Designing a minibinder for an actinomycete CASTOR ACT domain-containing protein

This site poses two chemical problems at once. An exposed strand edge offers backbone groups that need hydrogen-bond partners, while the helices beside it present small nonpolar side chains bordered by acidic ones. The target is a CASTOR ACT domain-containing protein from Actinomycetes, possibly a single domain of it, and the binder has 66 residues. All structures and binding outcomes here come from computation, not experiment.

Target sequence: MPREYSVTITPQILRVLPGRHAIVAGRPSQGDEVAAFVDAPDDPTTVREARAGEETWRAISSHGSAHGLETAGMTASLLVPLAAADVGVFVTSTSRADLVHVAEAQLDLAVTALTEAGHVVER

Starting binder: SRERLAKMMLQYFEEDNGLIESAEYEFIGDNTIEAYVIIDGLRYKVIISYDPETNTARFIVWDLNQ

This is the structural model for those sequences.
């Protein structure tokens, strides 16, 4: 017997943040301008201001559609269209929003994919 | 693009049903695909229809295993 179900995609207001970041293994060093630190025991990871010559990542924030930690499906609505466009991501969340980093080289593609999925992306 | 729409619909299917090991699909309408997928070695037919007016995807799933 077939089963049926539906998924509704909630459009969000997203903003491309101005910071240019590097995503590096390890803990922050003295003098780093740190945007995020994930203190994972096996794989600590630092997001910091990018230096000359480093691969640059840009953050896309969902703060314009701010939500609590318990709001289901909001992160998936961002990640699914990005995955469908073959955009690599590094995902961090705040207490109110998602923060999705994409490589600078893929930023235009990412914005296009999110817009086609029904989101509003402010640059 | 139609390809990105189809990938998006299949990714939403994957989120609810498990990792797609393989998929073959074709459009049978402007926003509707018929797909044959393998998940955990099992075969399924799925029809996925996307309604842009409501941002809703509808899934109809047949288990093809015997």
């Amino acid at each position: 017997m077939p089963r049926e179900y539906s998924v509704t995609i909630t459009p969000q207001i997203l903003r491309v943040l101005p910071g240019r970041h590097a995503i590096v293994a390890g803990r922050p060093s003295q003098g780093d301008e740190v945007a995020a630190f994930v203190d994972a025991p096996d794989d600590p990871t630092t997001v910091r201001e990018a230096r000359a010559g480093e691969e640059t990542w840009r953050a896309i924030s969902s703060h314009g559609s701010a939500h609590g930690l318990e709001t289901a499906g909001m992160t998936a609505s961002l990640l699914v269209p990005l995955a469908a466009a073959d955009v690599g991501v590094f995902v961090t969340s705040t207490s109110r929003a998602d923060l999705v980093h994409v490589a600078e080289a893929q930023l235009d593609l990412a914005v296009t994919a999110l817009t086609e999925a029904g989101h509003v992306v402010e640059r | 693009s139609r390809e990105r729409l189809a990938k998006m619909m299949l990714q939403y299917f994957e989120e609810d049903n498990g990792l797609i090991e393989s998929a073959e699909y074709e459009f049978i309408g402007d926003n509707t695909i018929e797909a044959y997928v393998i998940i955990d070695g099992l075969r399924y037919k799925v029809i996925i229809s996307y309604d842009p007016e409501t941002n809703t995807a509808r899934f109809i799933v047949w288990d093809l295993n015997q």

The binder's fourth strand pairs with the target's edge from Arg3 to Ile9, and its first helix lies against the target's Val80, Ala84, Asp86 and Glu116. Every mutation is in the binder, and each mutant is made from and compared with the template, the best design so far.

Mutant 1. R58K, on the fourth strand, leaves computed binding about the same. Lysine keeps the salt bridge that arginine makes with the target's Glu4, so either positive group appears to serve. The template keeps Arg58.

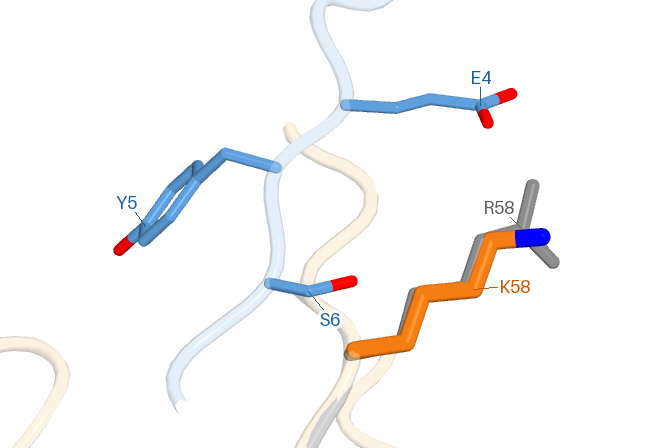
R58K beside target Glu4, Tyr5 and Ser6, with the old side chain gray, the new one orange and target residues blue. Each close-up shows one of several predicted models, with close polar atoms joined by dashes; the discussion ignores those that don't recur across predictions.

Mutant 2. N55S, on the same strand, has no clear effect on predicted binding. Both residues touch the target's Ile9 and hydrogen-bond to it backbone to backbone, a bond that needs no particular side chain. Asn55 stays.

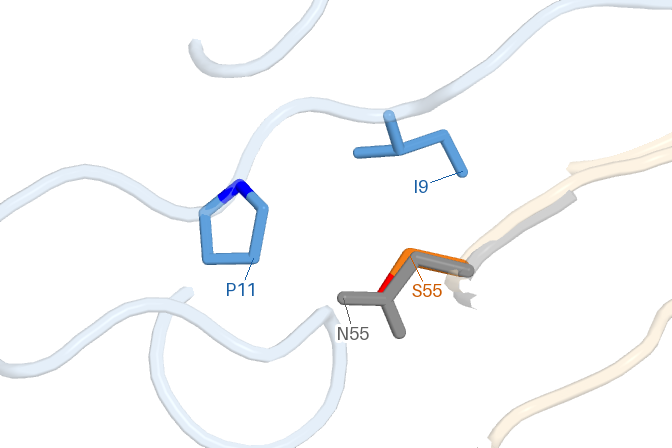
N55S with target Ile9 and Pro11.

Mutant 3. R4K and D16M, both in the first helix, are together predicted to weaken binding. In the template, Arg4 forms a salt bridge with the target's Glu116, and Asp16 rests against the target's Tyr5. The mutant cannot be placed on the target with confidence, so its contacts are unknown and neither mutation can be singled out. Both are dropped.

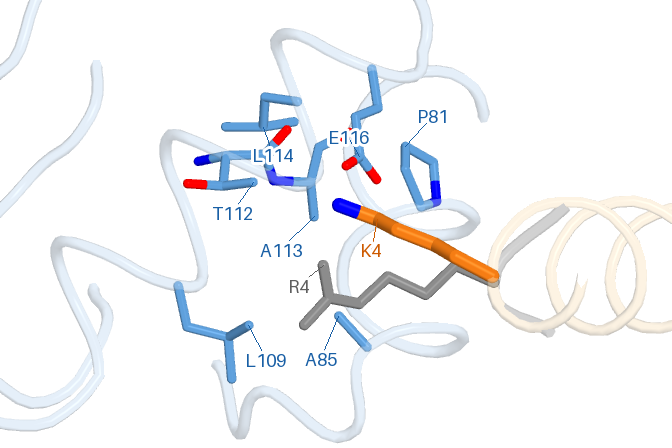
R4K, overlaid on the template's pose, near target Ala85, Leu109, Thr112 and Glu116.

Mutant 4. With A57Y, on the fourth strand, computed binding goes up sharply. The backbone bond to the target's Val7 persists, and the ring reaches the target's Ile9, probably covering nonpolar surface that alanine is too short to bury. Elsewhere, binder Met8 gains contact with target Pro81, binder Gln11 meets target Val80, and binder Asn55 adds a hydrogen bond to the Ile9 backbone, although binder Tyr12 loses Val7. This mutant becomes the template.

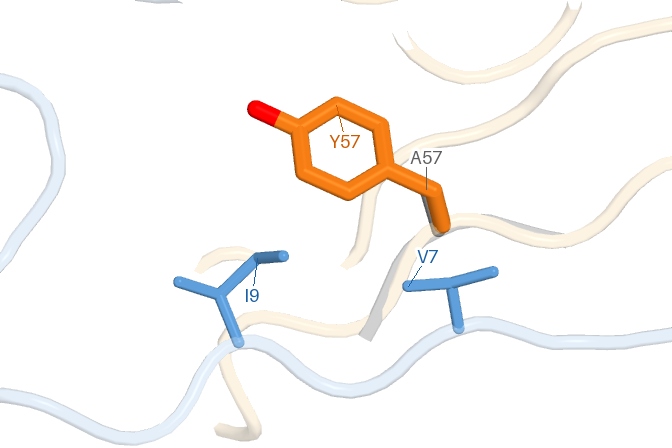
A57Y with target Val7 and Ile9.

Mutant 5. Y12H, in the first helix, is predicted to diminish binding. Histidine still touches the target's Ile9 and Val80, and binder Lys7 even gains a hydrogen bond to the target's Ala84 backbone. The contacts alone do not explain the loss, but a smaller, more polar ring may suit this greasy patch less well. Tyr12 is retained.

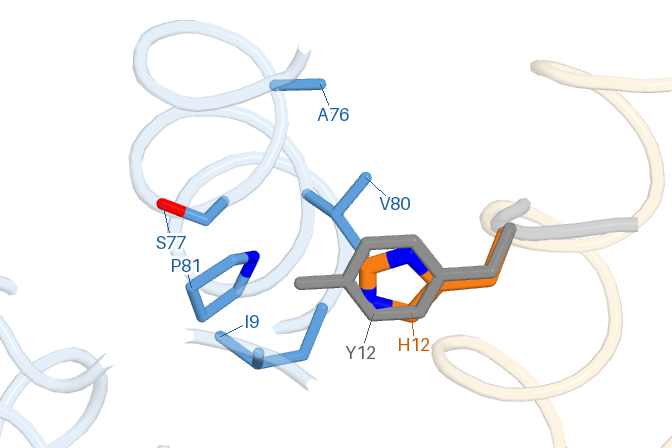
Y12H among target Ile9, Ala76, Ser77, Val80 and Pro81.

Mutant 6. After F59I, on the fourth strand, computed binding holds steady. Isoleucine preserves the backbone bond and side-chain contact with the target's Tyr5 but gives up phenylalanine's contact with Val7, which thus seems dispensable. The template is unchanged.

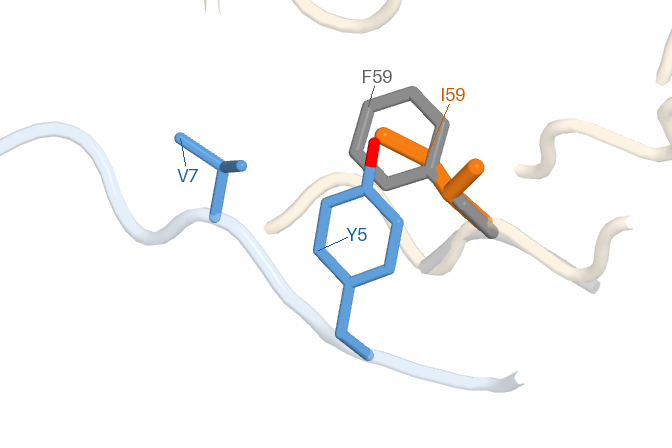
F59I with target Tyr5 and Val7.

Mutant 7. Computed binding goes down with R4G. In the template, Arg4 lies along the target's Ala84 and Ala85 and pairs its charge with Glu116. Glycine has no side chain for either job and makes no lasting target contact, which plausibly accounts for the drop. Arg4 stays.

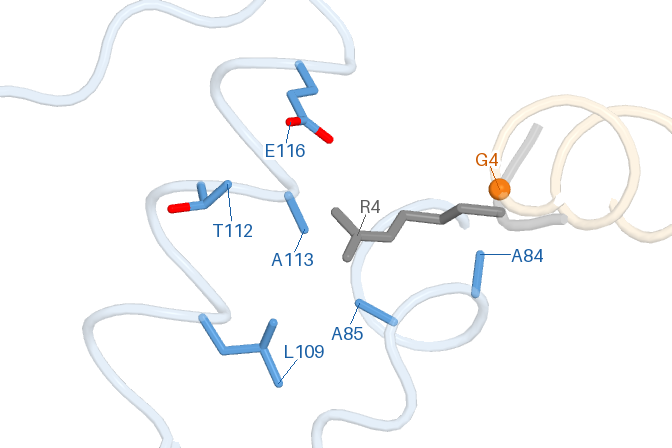
R4G near target Ala84, Ala85 and Glu116.

Mutant 8. E15L in the first helix and Y50R on the third strand are jointly predicted to strengthen binding. Glu15 only grazes the target's Ala76, while leucine brushes both Ala76 and Val80, nonpolar neighbors that should suit it better. Tyr50 has no consistent target contact, whereas arginine hydrogen-bonds to the backbone of the target's Glu116. Either mutation could contribute, and both enter the template.

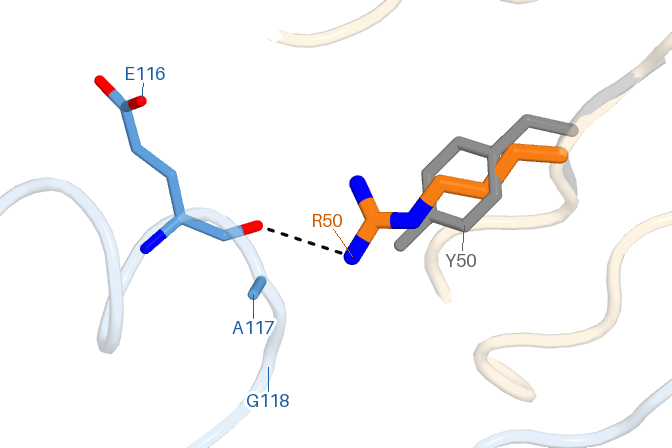
Y50R with target Glu116, Ala117 and Gly118.

Mutant 9. Y57E is predicted to weaken binding severely. Glutamate keeps the backbone bond to the target's Val7 and still touches Ile9, so the partners are unchanged. The likely difference is chemical: a carboxylate is costly to strip of water, and these hydrocarbon side chains offer nothing in return. The template keeps Tyr57.

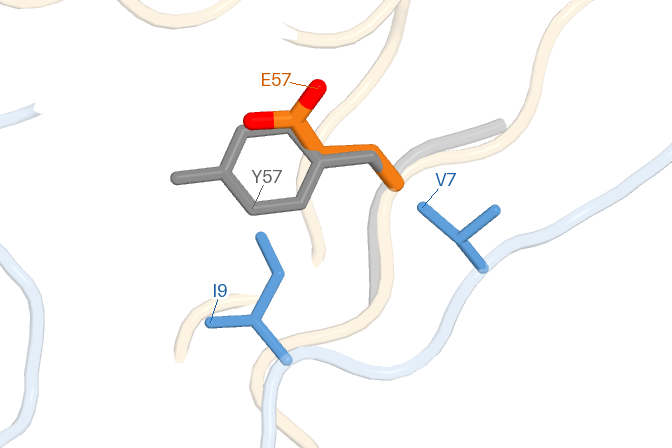
Y57E with target Val7 and Ile9.

Mutant 10. When R4K is combined with R50I, computed binding goes down. Lys4 retains the salt bridge to the target's Glu116 but loses arginine's contacts with Ala84 and Ala85. Ile50 cannot replace the hydrogen bond to the Glu116 backbone, and binder Asn55 loses one to the target's Ala117 backbone. The cost cannot be divided between the mutations, and neither is kept.

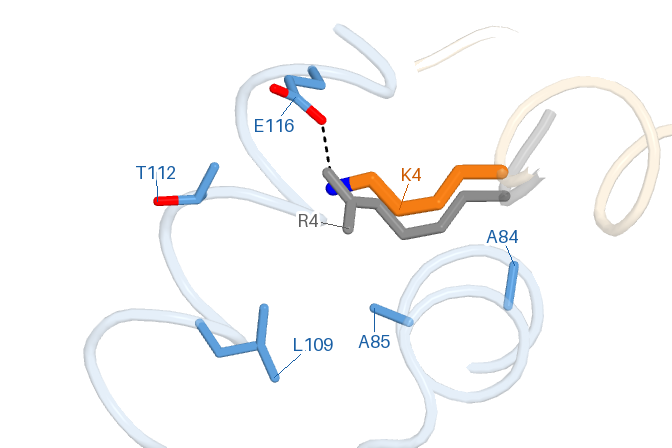
R4K near target Ala84, Ala85 and Glu116.

Mutant 11. Q11G, in the first helix, is predicted to boost binding. Glutamine presses against the target's Val80, which glycine only skims, and binder Tyr12 gains contact with the target's Ser77. Glycine usually destabilizes a helix, but removing a polar side chain may let this one settle more favorably against the target. Gly11 joins the template.

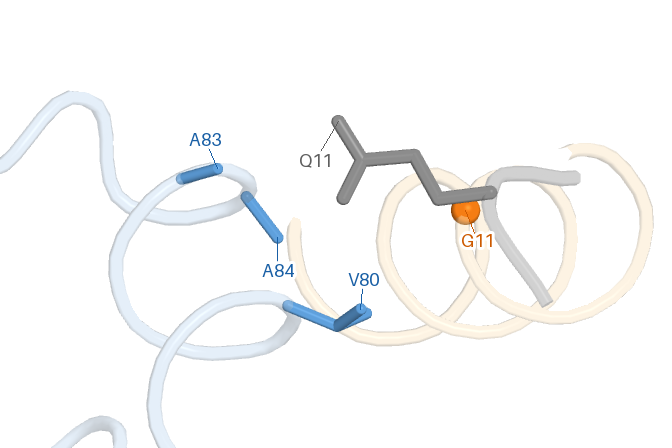
Q11G with target Val80, Ala83 and Ala84.

Mutant 12. R50Y and Y57F together are predicted to diminish binding. Phe57 keeps tyrosine's backbone bond to the target's Val7 and its contact with Ile9, while Tyr50 forfeits the hydrogen bond to the target's Glu116 backbone. That lost bond is the more visible explanation, though the missing hydroxyl at position 57 may also matter. Both mutations are set aside.

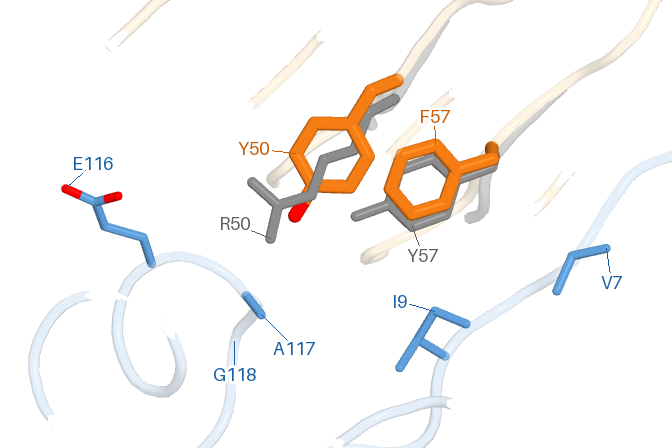
Y57F and R50Y with target Val7, Ile9, Glu116, Ala117 and Gly118.

Mutant 13. With R4M, computed binding goes down. Arginine here touches the target's Ala85 and forms the Glu116 salt bridge. Methionine lies against Ala84, Ala113 and Glu116 but carries no charge, which suggests that nonpolar contact cannot replace the ion pair. Arg4 remains.

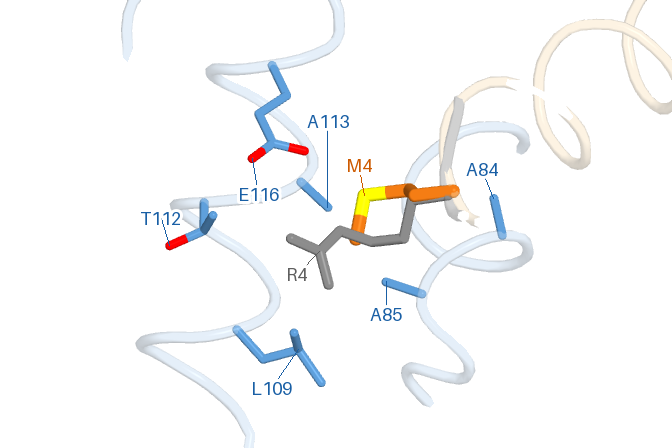
R4M near target Ala84, Ala85, Ala113 and Glu116.

Mutant 14. R58T makes little difference to computed binding. Threonine gives up the salt bridge to the target's Glu4, but still touches that residue and hydrogen-bonds to the target's Ser6. Either the new bond compensates or the salt bridge contributes little. The template keeps Arg58.

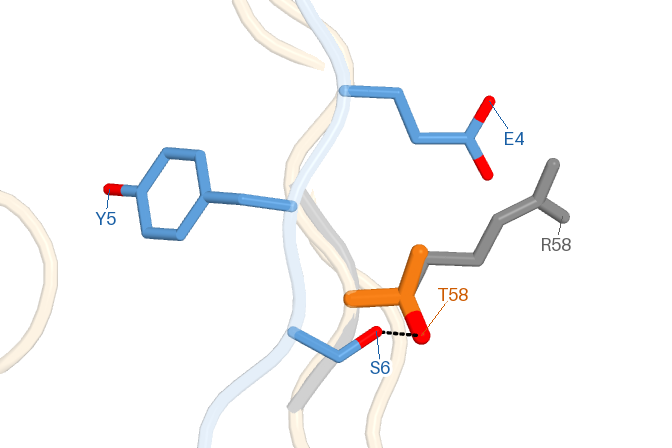
R58T beside target Glu4, Tyr5 and Ser6.

Mutant 15. Predicted binding is essentially unchanged by F59Y. Like isoleucine earlier, tyrosine keeps the backbone bond and side-chain contact with the target's Tyr5 while losing Val7. Its added hydroxyl brings no evident benefit, and Phe59 stays.

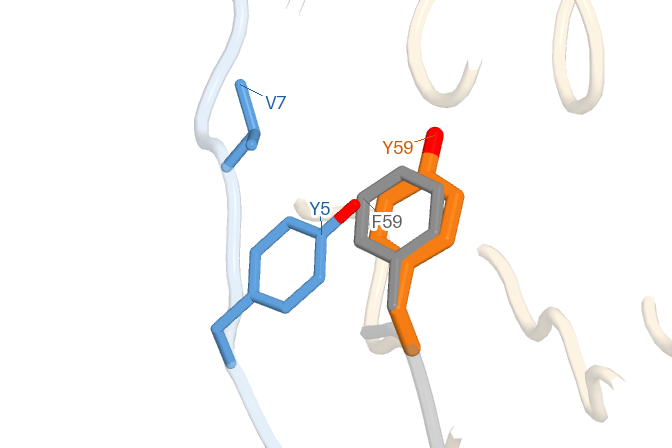
F59Y with target Tyr5 and Val7.

Mutant 16. W62Y, toward the end of the fourth strand, leaves computed binding level. Either aromatic side chain sits against the target's Pro2, so one ring seems sufficient there. Trp62 is retained.

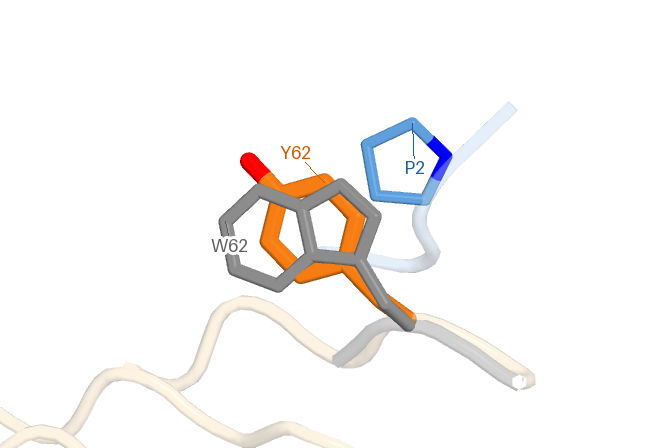
W62Y with target Pro2.

The best design overall is mutant 11, which carries Q11G, E15L, Y50R and A57Y. Its interface is modelled with confidence, and it is predicted to bind far more strongly than the starting binder.

Final binder: SRERLAKMMLGYFELDNGLIESAEYEFIGDNTIEAYVIIDGLRYKVIISRDPETNTYRFIVWDLNQ

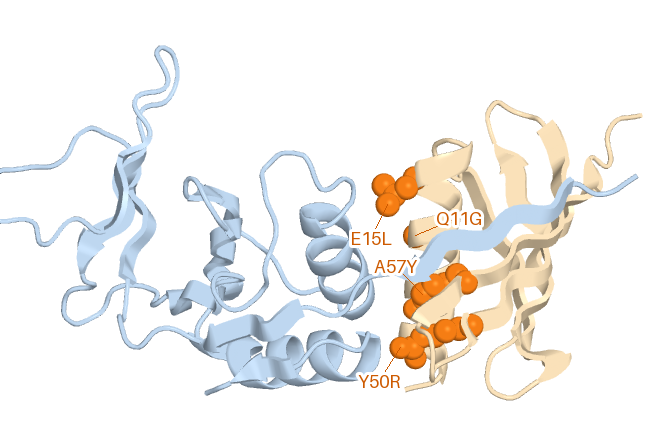
The whole final complex, with the target pale blue, the binder pale orange and side chains that differ from the start as orange spheres.

For this target, the predictions favor a paired strand supported by nonpolar packing. Binder positions 55, 57, 59 and 61 supply backbone bonds to the target's Ile9, Val7, Tyr5 and Arg3. The strand's most sensitive tested side chain is at 57, where tyrosine covers Ile9, alanine does much less well and glutamate should be avoided. Positions 55, 58, 59 and 62 tolerate the substitutions tried.

Against the target's helices, the predictions favor tyrosine over histidine at binder position 12 and glycine over glutamine at 11, both facing Val80. Position 4 is best served by arginine, which combines a positive charge for Glu116 with contact along the neighboring alanines. Avoid glycine and methionine there; lysine appears only in double mutants, both predicted to bind less well. Nonpolar Leu15 near Val80 and hydrogen-bonding Arg50 at the Glu116 backbone are favored as a pair, though neither is tested alone.